The target is a PID domain-containing protein from Caenorhabditis, possibly just one domain of it: MSAVYLGVEEIGAEIQCKSSNRSLEEKLIEQIENQQLCGKIKRSSNDPKNEILIEISKFGLKIVHRKSSDVILRVPLLQLVVFTTFNDGYGKTNAIILESSEKRFKCHLVQFATDADASKMCKMVQGCFQEAEEARMLLDNTEPPSPSNPELFHK

The starting design is a 65-residue minibinder: DEDEFLELALEILESLAELVEEARKKGRKVQFYVSPPFMDIVSYYFKGKGDEEEVEKLISRLEEN

Predicted starting complex, target first:
């Protein structure tokens, strides 16, 4: 699916900004807006270098540069934490893709041309997790679904 | 530490839920999806700490999506 890559922000203990008198922690969106004010994350882009294709499968999320097909990002399905979409107020829809790795979070911001594209991607993400769960259940054949499995939280 | 990571995860999820609520007040269309494996881990951890009420409130807010 076609989209525009706006940037990435890494979130961890060292990036978490805590004021002694105000905030225990910046909200994720406020943190992204601060990065846009500083010029680290774009609000929009018409630069062909930022045009991407987003793919989701049982292997996870893959982002490639549209023209070169160079892989920009691979997120294994178990490291894909959150997929959130919201309108930008100007007729486009942004998505936050939160990945986890090594006790850190990376927040990727992408922009879709329409709400329909963003909704379709969100449903595809949900479908991949459902397919992965159904495949696991078929292999077990006799094990009931377990909503809590600490072994899935590995490291 | 793992405890610090999971506390950060909960704070991130709460911040996103507030964003969704604020956007919905303005009539904006928002979708918010947390992966089931990650939500299971967060719920398990905070239920073990006795913070079950806070996790239930978060789950309820997420399910409204």
């Amino acid at each position: 699916m076609s989209a525009v890559y706006l940037g990435v922000e890494e979130i961890g203990a060292e990036i978490q900004c805590k004021s002694s008198n105000r905030s225990l922690e910046e909200k994720l969106i406020e943190q992204i807006e601060n990065q846009q004010l500083c010029g680290k994350i774009k609000r929009s882009s018409n630069d062909p270098k930022n045009e991407i294709l987003i793919e989701i499968s049982k292997f996870g999320l893959k982002i490639v540069h549209r023209k070169s097909s160079d892989v920009i990002l691979r997120v294994p399905l178990l490291q894909l934490v959150v997929f959130t979409t919201f309108n930008d107020g100007y007729g486009k829809t942004n998505a936050i893709i939160l990945e986890s790795s090594e006790k850190r979070f990376k927040c990727h911001l992408v922009q879709f041309a329409t709400d329909a594209d963003a909704s379709k991607m969100c449903k595809m993400v949900q479908g991949c997790f459902q397919e992965a769960e159904e495949a696991r259940m078929l292999l077990d054949n006799t094990e009931p679904p377990s909503p809590s499995n600490p072994e899935l939280f590995h490291k | 530490d793992e405890d610090e990571f999971l506390e950060l995860a909960l704070e991130i999820l709460e911040s996103l839920a507030e964003l969704v609520e604020e956007a919905r007040k303005k009539g904006r269309k928002v979708q918010f999806y947390v992966s089931p494996p990650f939500m299971d881990i967060v719920s398990y951890y905070f239920k073990g700490k006795g913070d079950e009420e806070e996790v239930e409130k978060l789950i309820s807010r997420l399910e409204e999506n």

At the outset, the binder's strand pairs with the target's strand through the backbones of target Val81, Phe83 and Thr85, and reaches across to a target helix bearing Cys122, Val125 and Phe129. The binder's first helix lies over target Ile11, Leu28, Ile29 and Phe105, while the start of its second helix meets target Leu78, Val81, Phe105 and Phe129.

However plausible they look, the structures and binding effects here are all computed, not measured. Each step mutates the binder, starting from the running best.

Q: Binder Arg28, in a loop, hydrogen-bonds to the backbone of target Asn87. How would you characterise the effect of p.Arg28Leu on binding?

A: Favourable: predicted binding improves, and the mutation is kept. Leu28 finds no lasting partner, and binder Leu16 loses touch with target Leu28, so the contacts do not explain the gain.

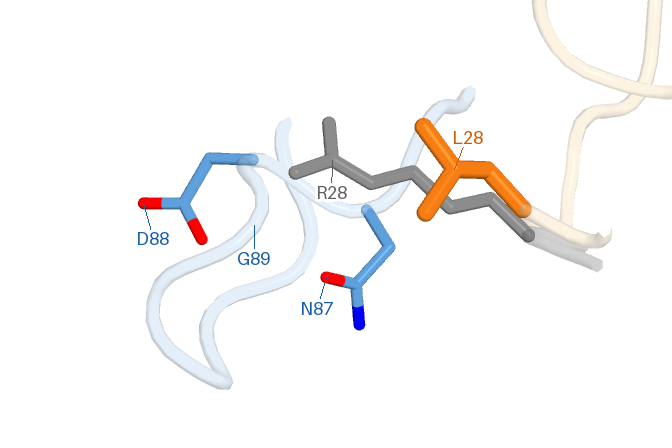
Binder p.Arg28Leu, with the old side chain gray, the new one orange, and target Asn87, Asp88 and Gly89 blue. Each close-up shows one of several predicted models, with close polar atoms joined by dashes; only those that persist from model to model count as bonds in the text.

Q: In the binder's first helix, Glu2 grazes target Lys103, and Phe5 rests against target Lys103, Arg104 and Phe105. What verdict would you give p.Glu2Thr with p.Phe5Val?

A: Unfavourable; modelled binding goes down, and the running best stands. Thr2 hydrogen-bonds to target His154, while Val5 trades target Arg104 for Phe153. A small valine may cover this patch less well than a ring, though the two mutations are not separated.

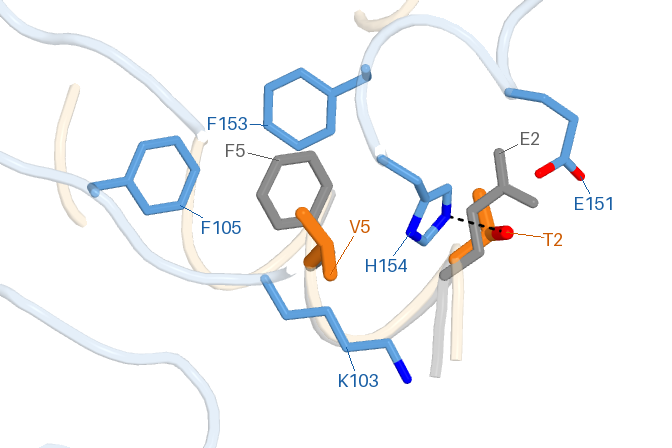
p.Glu2Thr and p.Phe5Val near target Lys103, Phe105, Phe153 and His154, with the old binder laid onto the new pose.

Q: On the binder's strand, Gln31 hydrogen-bonds to target Thr85 and Ser119, while Tyr33 lies against target Val125, Gln126 and Phe129. Is complex formation favoured or disfavoured by p.Gln31Asn with p.Tyr33Val?

A: Favoured in the prediction, and both carry forward. The backbone pairing survives, Asn31 hydrogen-bonds to target Thr85 but leaves Ser119, and Val33 adds target Cys122. The binder shifts, bringing its first helix against target Leu28 and Phe86. Shorter side chains may let it settle closer, and valine suits a strand, but neither mutation can claim the credit alone.

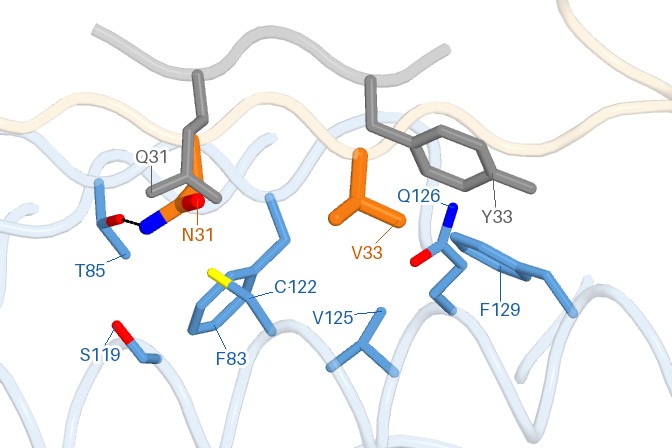
p.Gln31Asn and p.Tyr33Val with target Phe83, Thr85, Ser119, Cys122 and Phe129.

Q: In the first helix, binder Glu4 just brushes target Gln16, and binder Leu6 has no regular target partner. Does the variant with p.Glu4Leu and p.Leu6Met show enhanced affinity over the running best?

A: No, predicted affinity is diminished, and both are dropped. Leu4 settles against target Gln16 and the helix picks up target Leu24 and Glu25, but binder Leu19 leaves target Phe86. That hydrophobic loss may outweigh the additions.

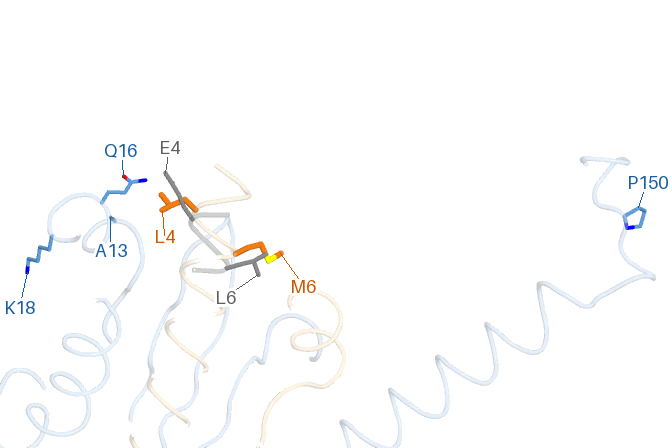
p.Glu4Leu and p.Leu6Met with target Ala13, Gln16, Lys18 and Pro150.

Q: Binder Phe5 now sits among target Ser100, Lys103, Arg104 and Phe105. Gain, loss or no change from p.Phe5Tyr?

A: A predicted gain, and Tyr5 joins the running best. The ring still meets target Lys103 and Phe105, and a hydrogen bond forms to target Ser100. The likely advantage is a hydroxyl that finds a polar partner while aromatic packing is preserved.

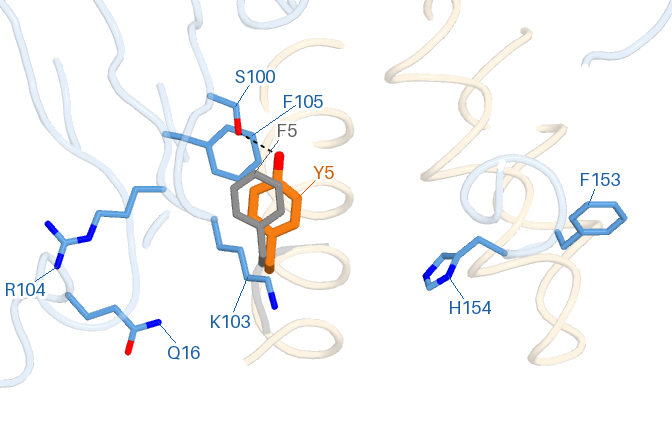
p.Phe5Tyr with target Ser100, Lys103, Arg104 and Phe105.

Q: Binder Phe32, on the strand, leans on target Val82 and Thr84. Any binding benefit from p.Phe32Ile?

A: No benefit and no harm are predicted, so Phe32 stays. Isoleucine reaches the same two target residues, suggesting that a sizeable aliphatic side chain can stand in for this ring.

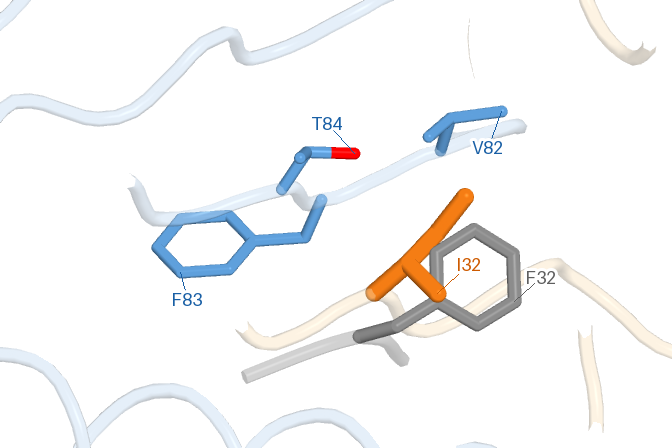
p.Phe32Ile beside target Val82, Phe83 and Thr84.

Q: Binder Tyr5 hydrogen-bonds to target Ser100, and binder Leu19, further along the helix, contacts target Ile29 and Phe86. How would you characterise the effect of p.Tyr5Met with p.Leu19Val?

A: Strongly unfavourable: computed binding suffers greatly, and neither is kept. Met5 touches target Lys103, Arg104, Phe105 and Phe153 but lacks the hydrogen bond. Val19 scarcely reaches the target, and binder Ser15 and Leu16 lose their hold on target Leu28. The helix probably loosens at two anchor points, though each mutation's share is unknown.

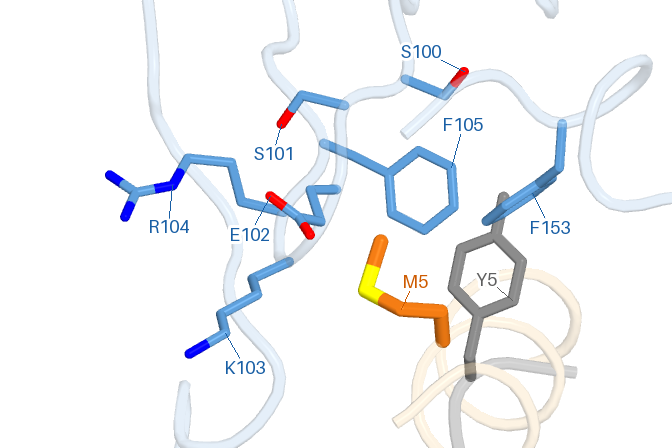
p.Tyr5Met with target Ser100, Lys103, Phe105 and Phe153.

Q: Binder Glu2 now forms a salt bridge with target Lys103. What verdict would you give p.Glu2Gln?

A: Neutral; predicted binding is about flat, and Glu2 remains. Gln2 makes no persistent contact, so the bridge seems worth little, as is common for charge pairs at an exposed helix end.

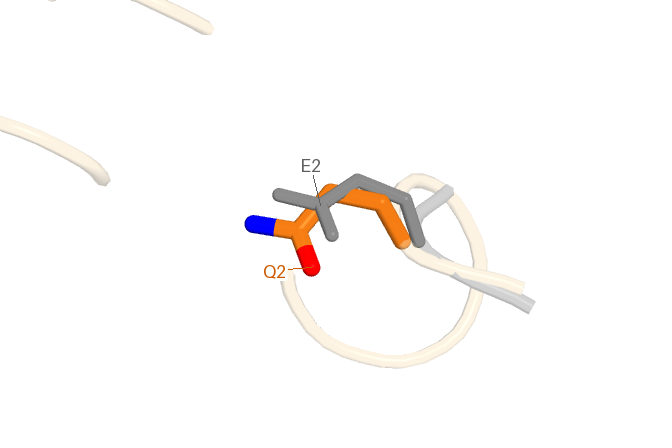
p.Glu2Gln, with the old binder laid onto the new pose and no target residue near enough to draw.

Q: Binder Ala23, in the first helix, has no stable target contact. Binder Lys29, in the loop, pairs backbones with target Asn87 and touches target Asp115. Is complex formation favoured or disfavoured by p.Ala23Leu with p.Lys29Pro?

A: Favoured, as modelled, and both are adopted. Leu23 reaches target Phe86, while Pro29 keeps the old contacts and also nestles against target Asn87. Extra hydrophobic burial, a stiffer loop or both could be responsible.

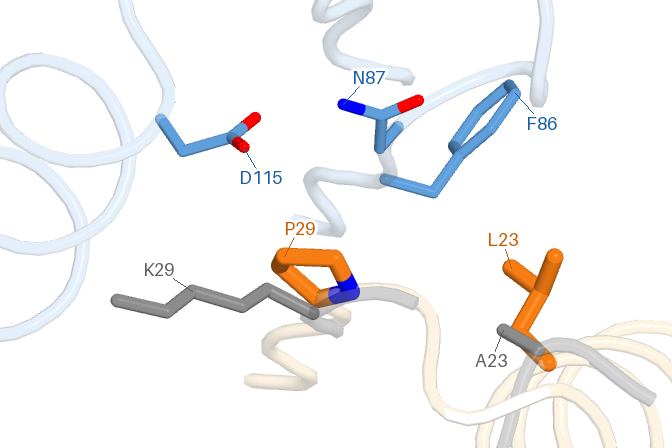
p.Ala23Leu and p.Lys29Pro with target Phe86, Asn87 and Asp115.

Q: In the first helix, binder Glu11 lacks a consistent target partner, and binder Leu23 lies on target Phe86. Does the variant with p.Glu11Leu and p.Leu23Ile show enhanced affinity over the running best?

A: No, expected affinity is comparable, and neither is taken up. Ile23 still meets target Phe86, and Leu11 touches target Glu25. A leucine probably has little to gain beside a charged residue.

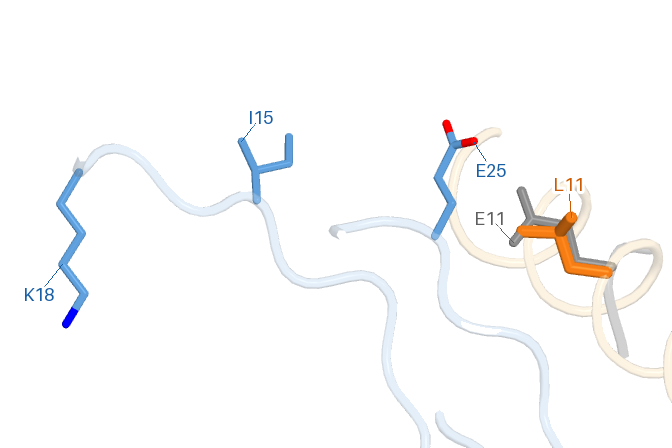
p.Glu11Leu with target Ile15, Lys18 and Glu25.

Q: Binder Glu18, in the first helix, forms a salt bridge with target Lys27. Binder Phe38, in the second, contacts target Val81 and Phe105. Gain, loss or no change from p.Glu18Trp with p.Phe38Ile?

A: A predicted loss, so the running best holds. Trp18 spreads over target Glu25, Glu26 and Ile29, while Ile38 retains only target Val81. Giving up the salt bridge, the contact between aromatic rings or both may be the cost.

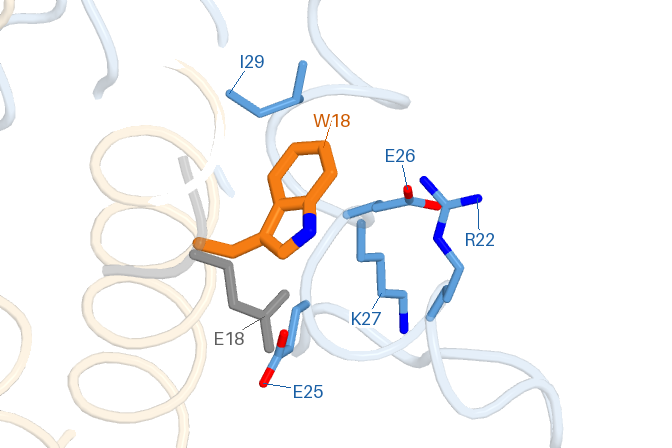
p.Glu18Trp with target Glu25, Glu26, Lys27 and Ile29.

Q: Binder Glu2 lies against target Lys103 and pairs with its charge. Any binding benefit from p.Glu2His?

A: The prediction shows neither benefit nor harm, and Glu2 is retained. His2 hydrogen-bonds to the same lysine, again suggesting that a negative charge is dispensable here.

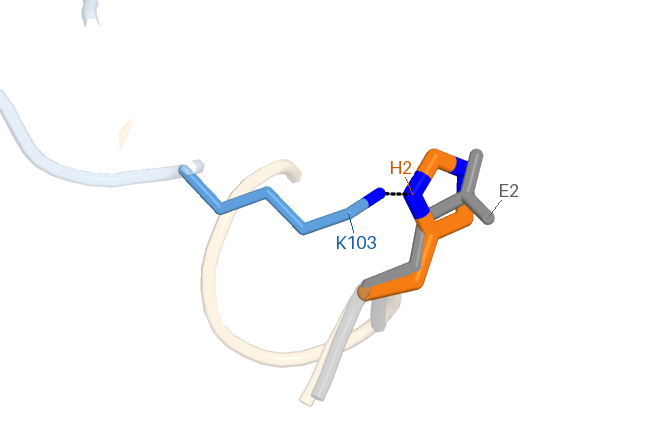
p.Glu2His beside target Lys103.

Q: In the first helix, binder Leu8 touches target Ile11, Gly12, Ile15 and Phe105, and binder Leu19 touches target Ile29 and Phe86. How would you characterise the effect of p.Leu8Pro with p.Leu19Met?

A: Unfavourable: predicted binding suffers, and both are discarded. Met19 keeps the same partners, but Pro8 meets only target Gln16. Proline is the likelier cause, since it abandons a hydrophobic patch and tends to disrupt helices, although it is not tested alone.

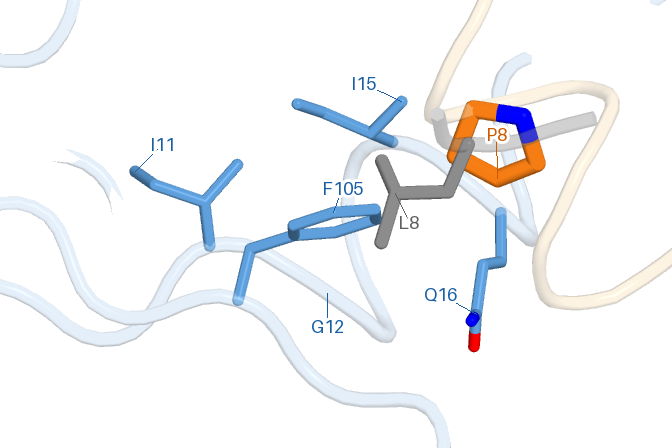
p.Leu8Pro with target Ile11, Gly12, Ile15, Gln16 and Phe105.

Q: Binder Asn31 hydrogen-bonds to target Thr85 through both backbone and side chain, and touches target Cys122. What verdict would you give p.Asn31Asp?

A: Unfavourable; computed binding goes down, so Asn31 stays. Aspartate loses the side-chain hydrogen bond while keeping the other contacts. It has nearly the same shape, so the missing amide donor or the added charge probably explains the drop.

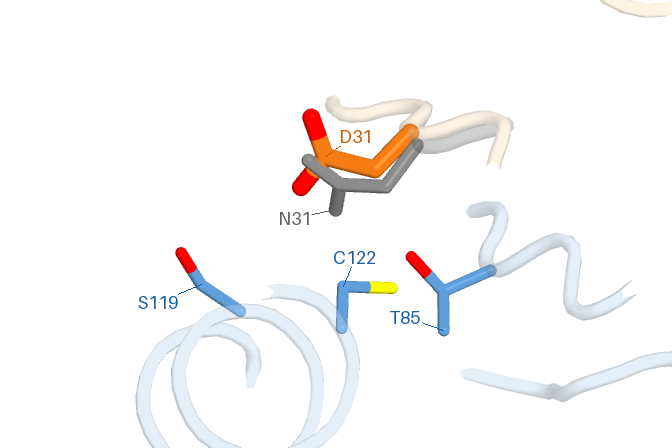
p.Asn31Asp with target Thr85, Ser119 and Cys122.

Q: Binder Val20, in the first helix, makes no sustained contact with the target. Is complex formation favoured or disfavoured by p.Val20Leu?

A: It is predicted to be favoured, and Leu20 carries forward. The leucine only skims target Thr84, Thr85 and Phe86. Elsewhere, binder Ile12 gains target Ile11 and the backbone of binder Asn31 hydrogen-bonds to target Thr84, while some other contacts lapse. The benefit may come indirectly, through repacking.

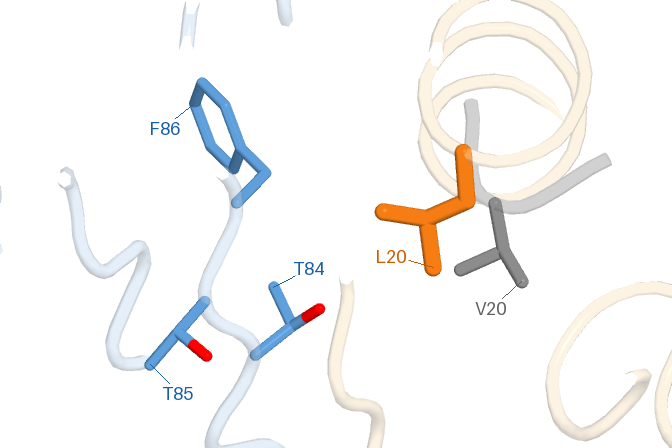
p.Val20Leu with target Thr84, Thr85 and Phe86.

Q: Binder Ala9, in the first helix, sits against target Phe105. Does the p.Ala9Leu variant show enhanced affinity over the running best?

A: No, modelled affinity is diminished, and Ala9 remains. Leu9 still meets target Phe105, but binder Ser15 switches its hydrogen bond from the backbone of target Leu28 to that of Glu25. Binder Glu18 loses its bridge to target Lys27 and approaches the like charge of target Glu25. The extra bulk seems to displace the helix.

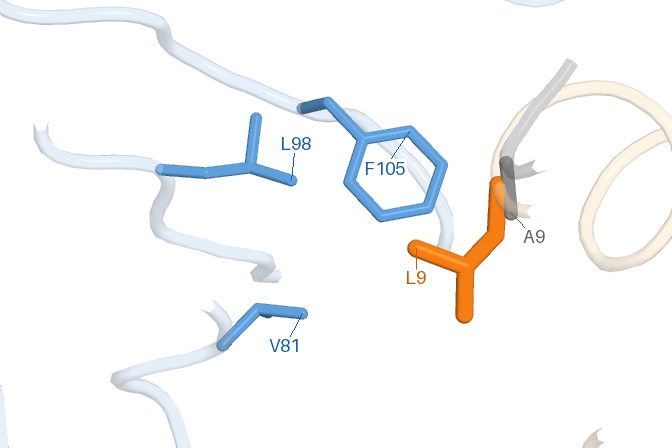
p.Ala9Leu with target Val81, Leu98 and Phe105.

Q: Binder Phe32 now rests on target Val82 alone. Any binding benefit from p.Phe32Val?

A: None. It is a predicted liability, and Phe32 is kept. Val32 loses target Val82 and only grazes target Phe83 and Thr84, while its strand neighbours also shed contacts. Since isoleucine is tolerated in an earlier design, insufficient size is a likelier explanation than loss of aromaticity.

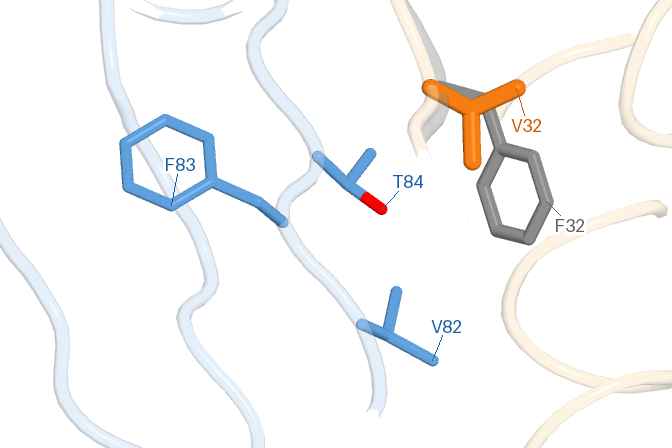
p.Phe32Val beside target Val82, Phe83 and Thr84.

The overall best design combines p.Phe5Tyr, p.Val20Leu, p.Ala23Leu, p.Arg28Leu, p.Lys29Pro, p.Gln31Asn and p.Tyr33Val. Its predicted binding is far better than that of the starting design, and its interface is modelled with confidence.

Its sequence is: DEDEYLELALEILESLAELLEELRKKGLPVNFVVSPPFMDIVSYYFKGKGDEEEVEKLISRLEEN

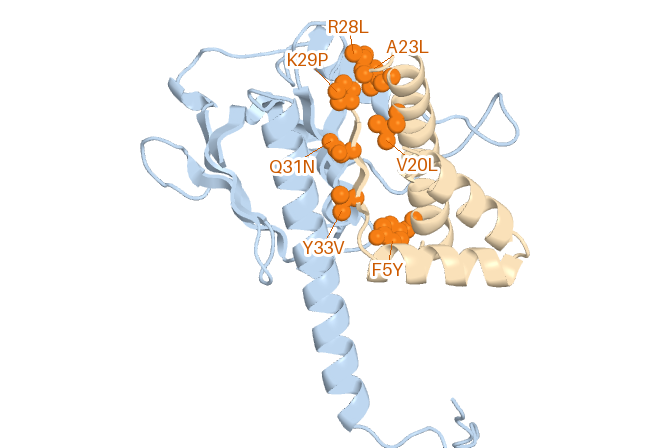
The whole final complex, with the target pale blue, the binder pale orange and side chains that differ from the start as orange spheres.

For this target, the predictions favour a binder strand and flanking loops that pair with the backbones of target Val81, Phe83, Thr85 and Asn87. On that strand, they prefer a neutral amide at binder position 31 and a substantial hydrophobic side chain at 32. Binder Val33, facing the target helix, and Pro29, in the loop, each belong to a favourable pair of mutations. Leucines at binder positions 20 and 28 each help, for less evident reasons.

Along the first helix, the predictions favour hydrophobic cover for two target rings. Target Phe105 is surrounded by binder Leu8, a small Ala9, Ile12 and Tyr5, whose hydroxyl reaches target Ser100, with binder Phe38 joining from the second helix. Target Phe86 is covered by binder Leu19 and Leu23, with Val30 joining from the strand. Charge at binder position 2 appears to matter little.

The predictions argue against leucine's bulk at binder position 9, aspartate at 31 and a side chain as small as valine at 32. With less certainty, because these mutations come in pairs, they also discourage removing the rings at 5 or 38, placing proline at 8, replacing glutamate with tryptophan at 18 and shortening the leucine at 19.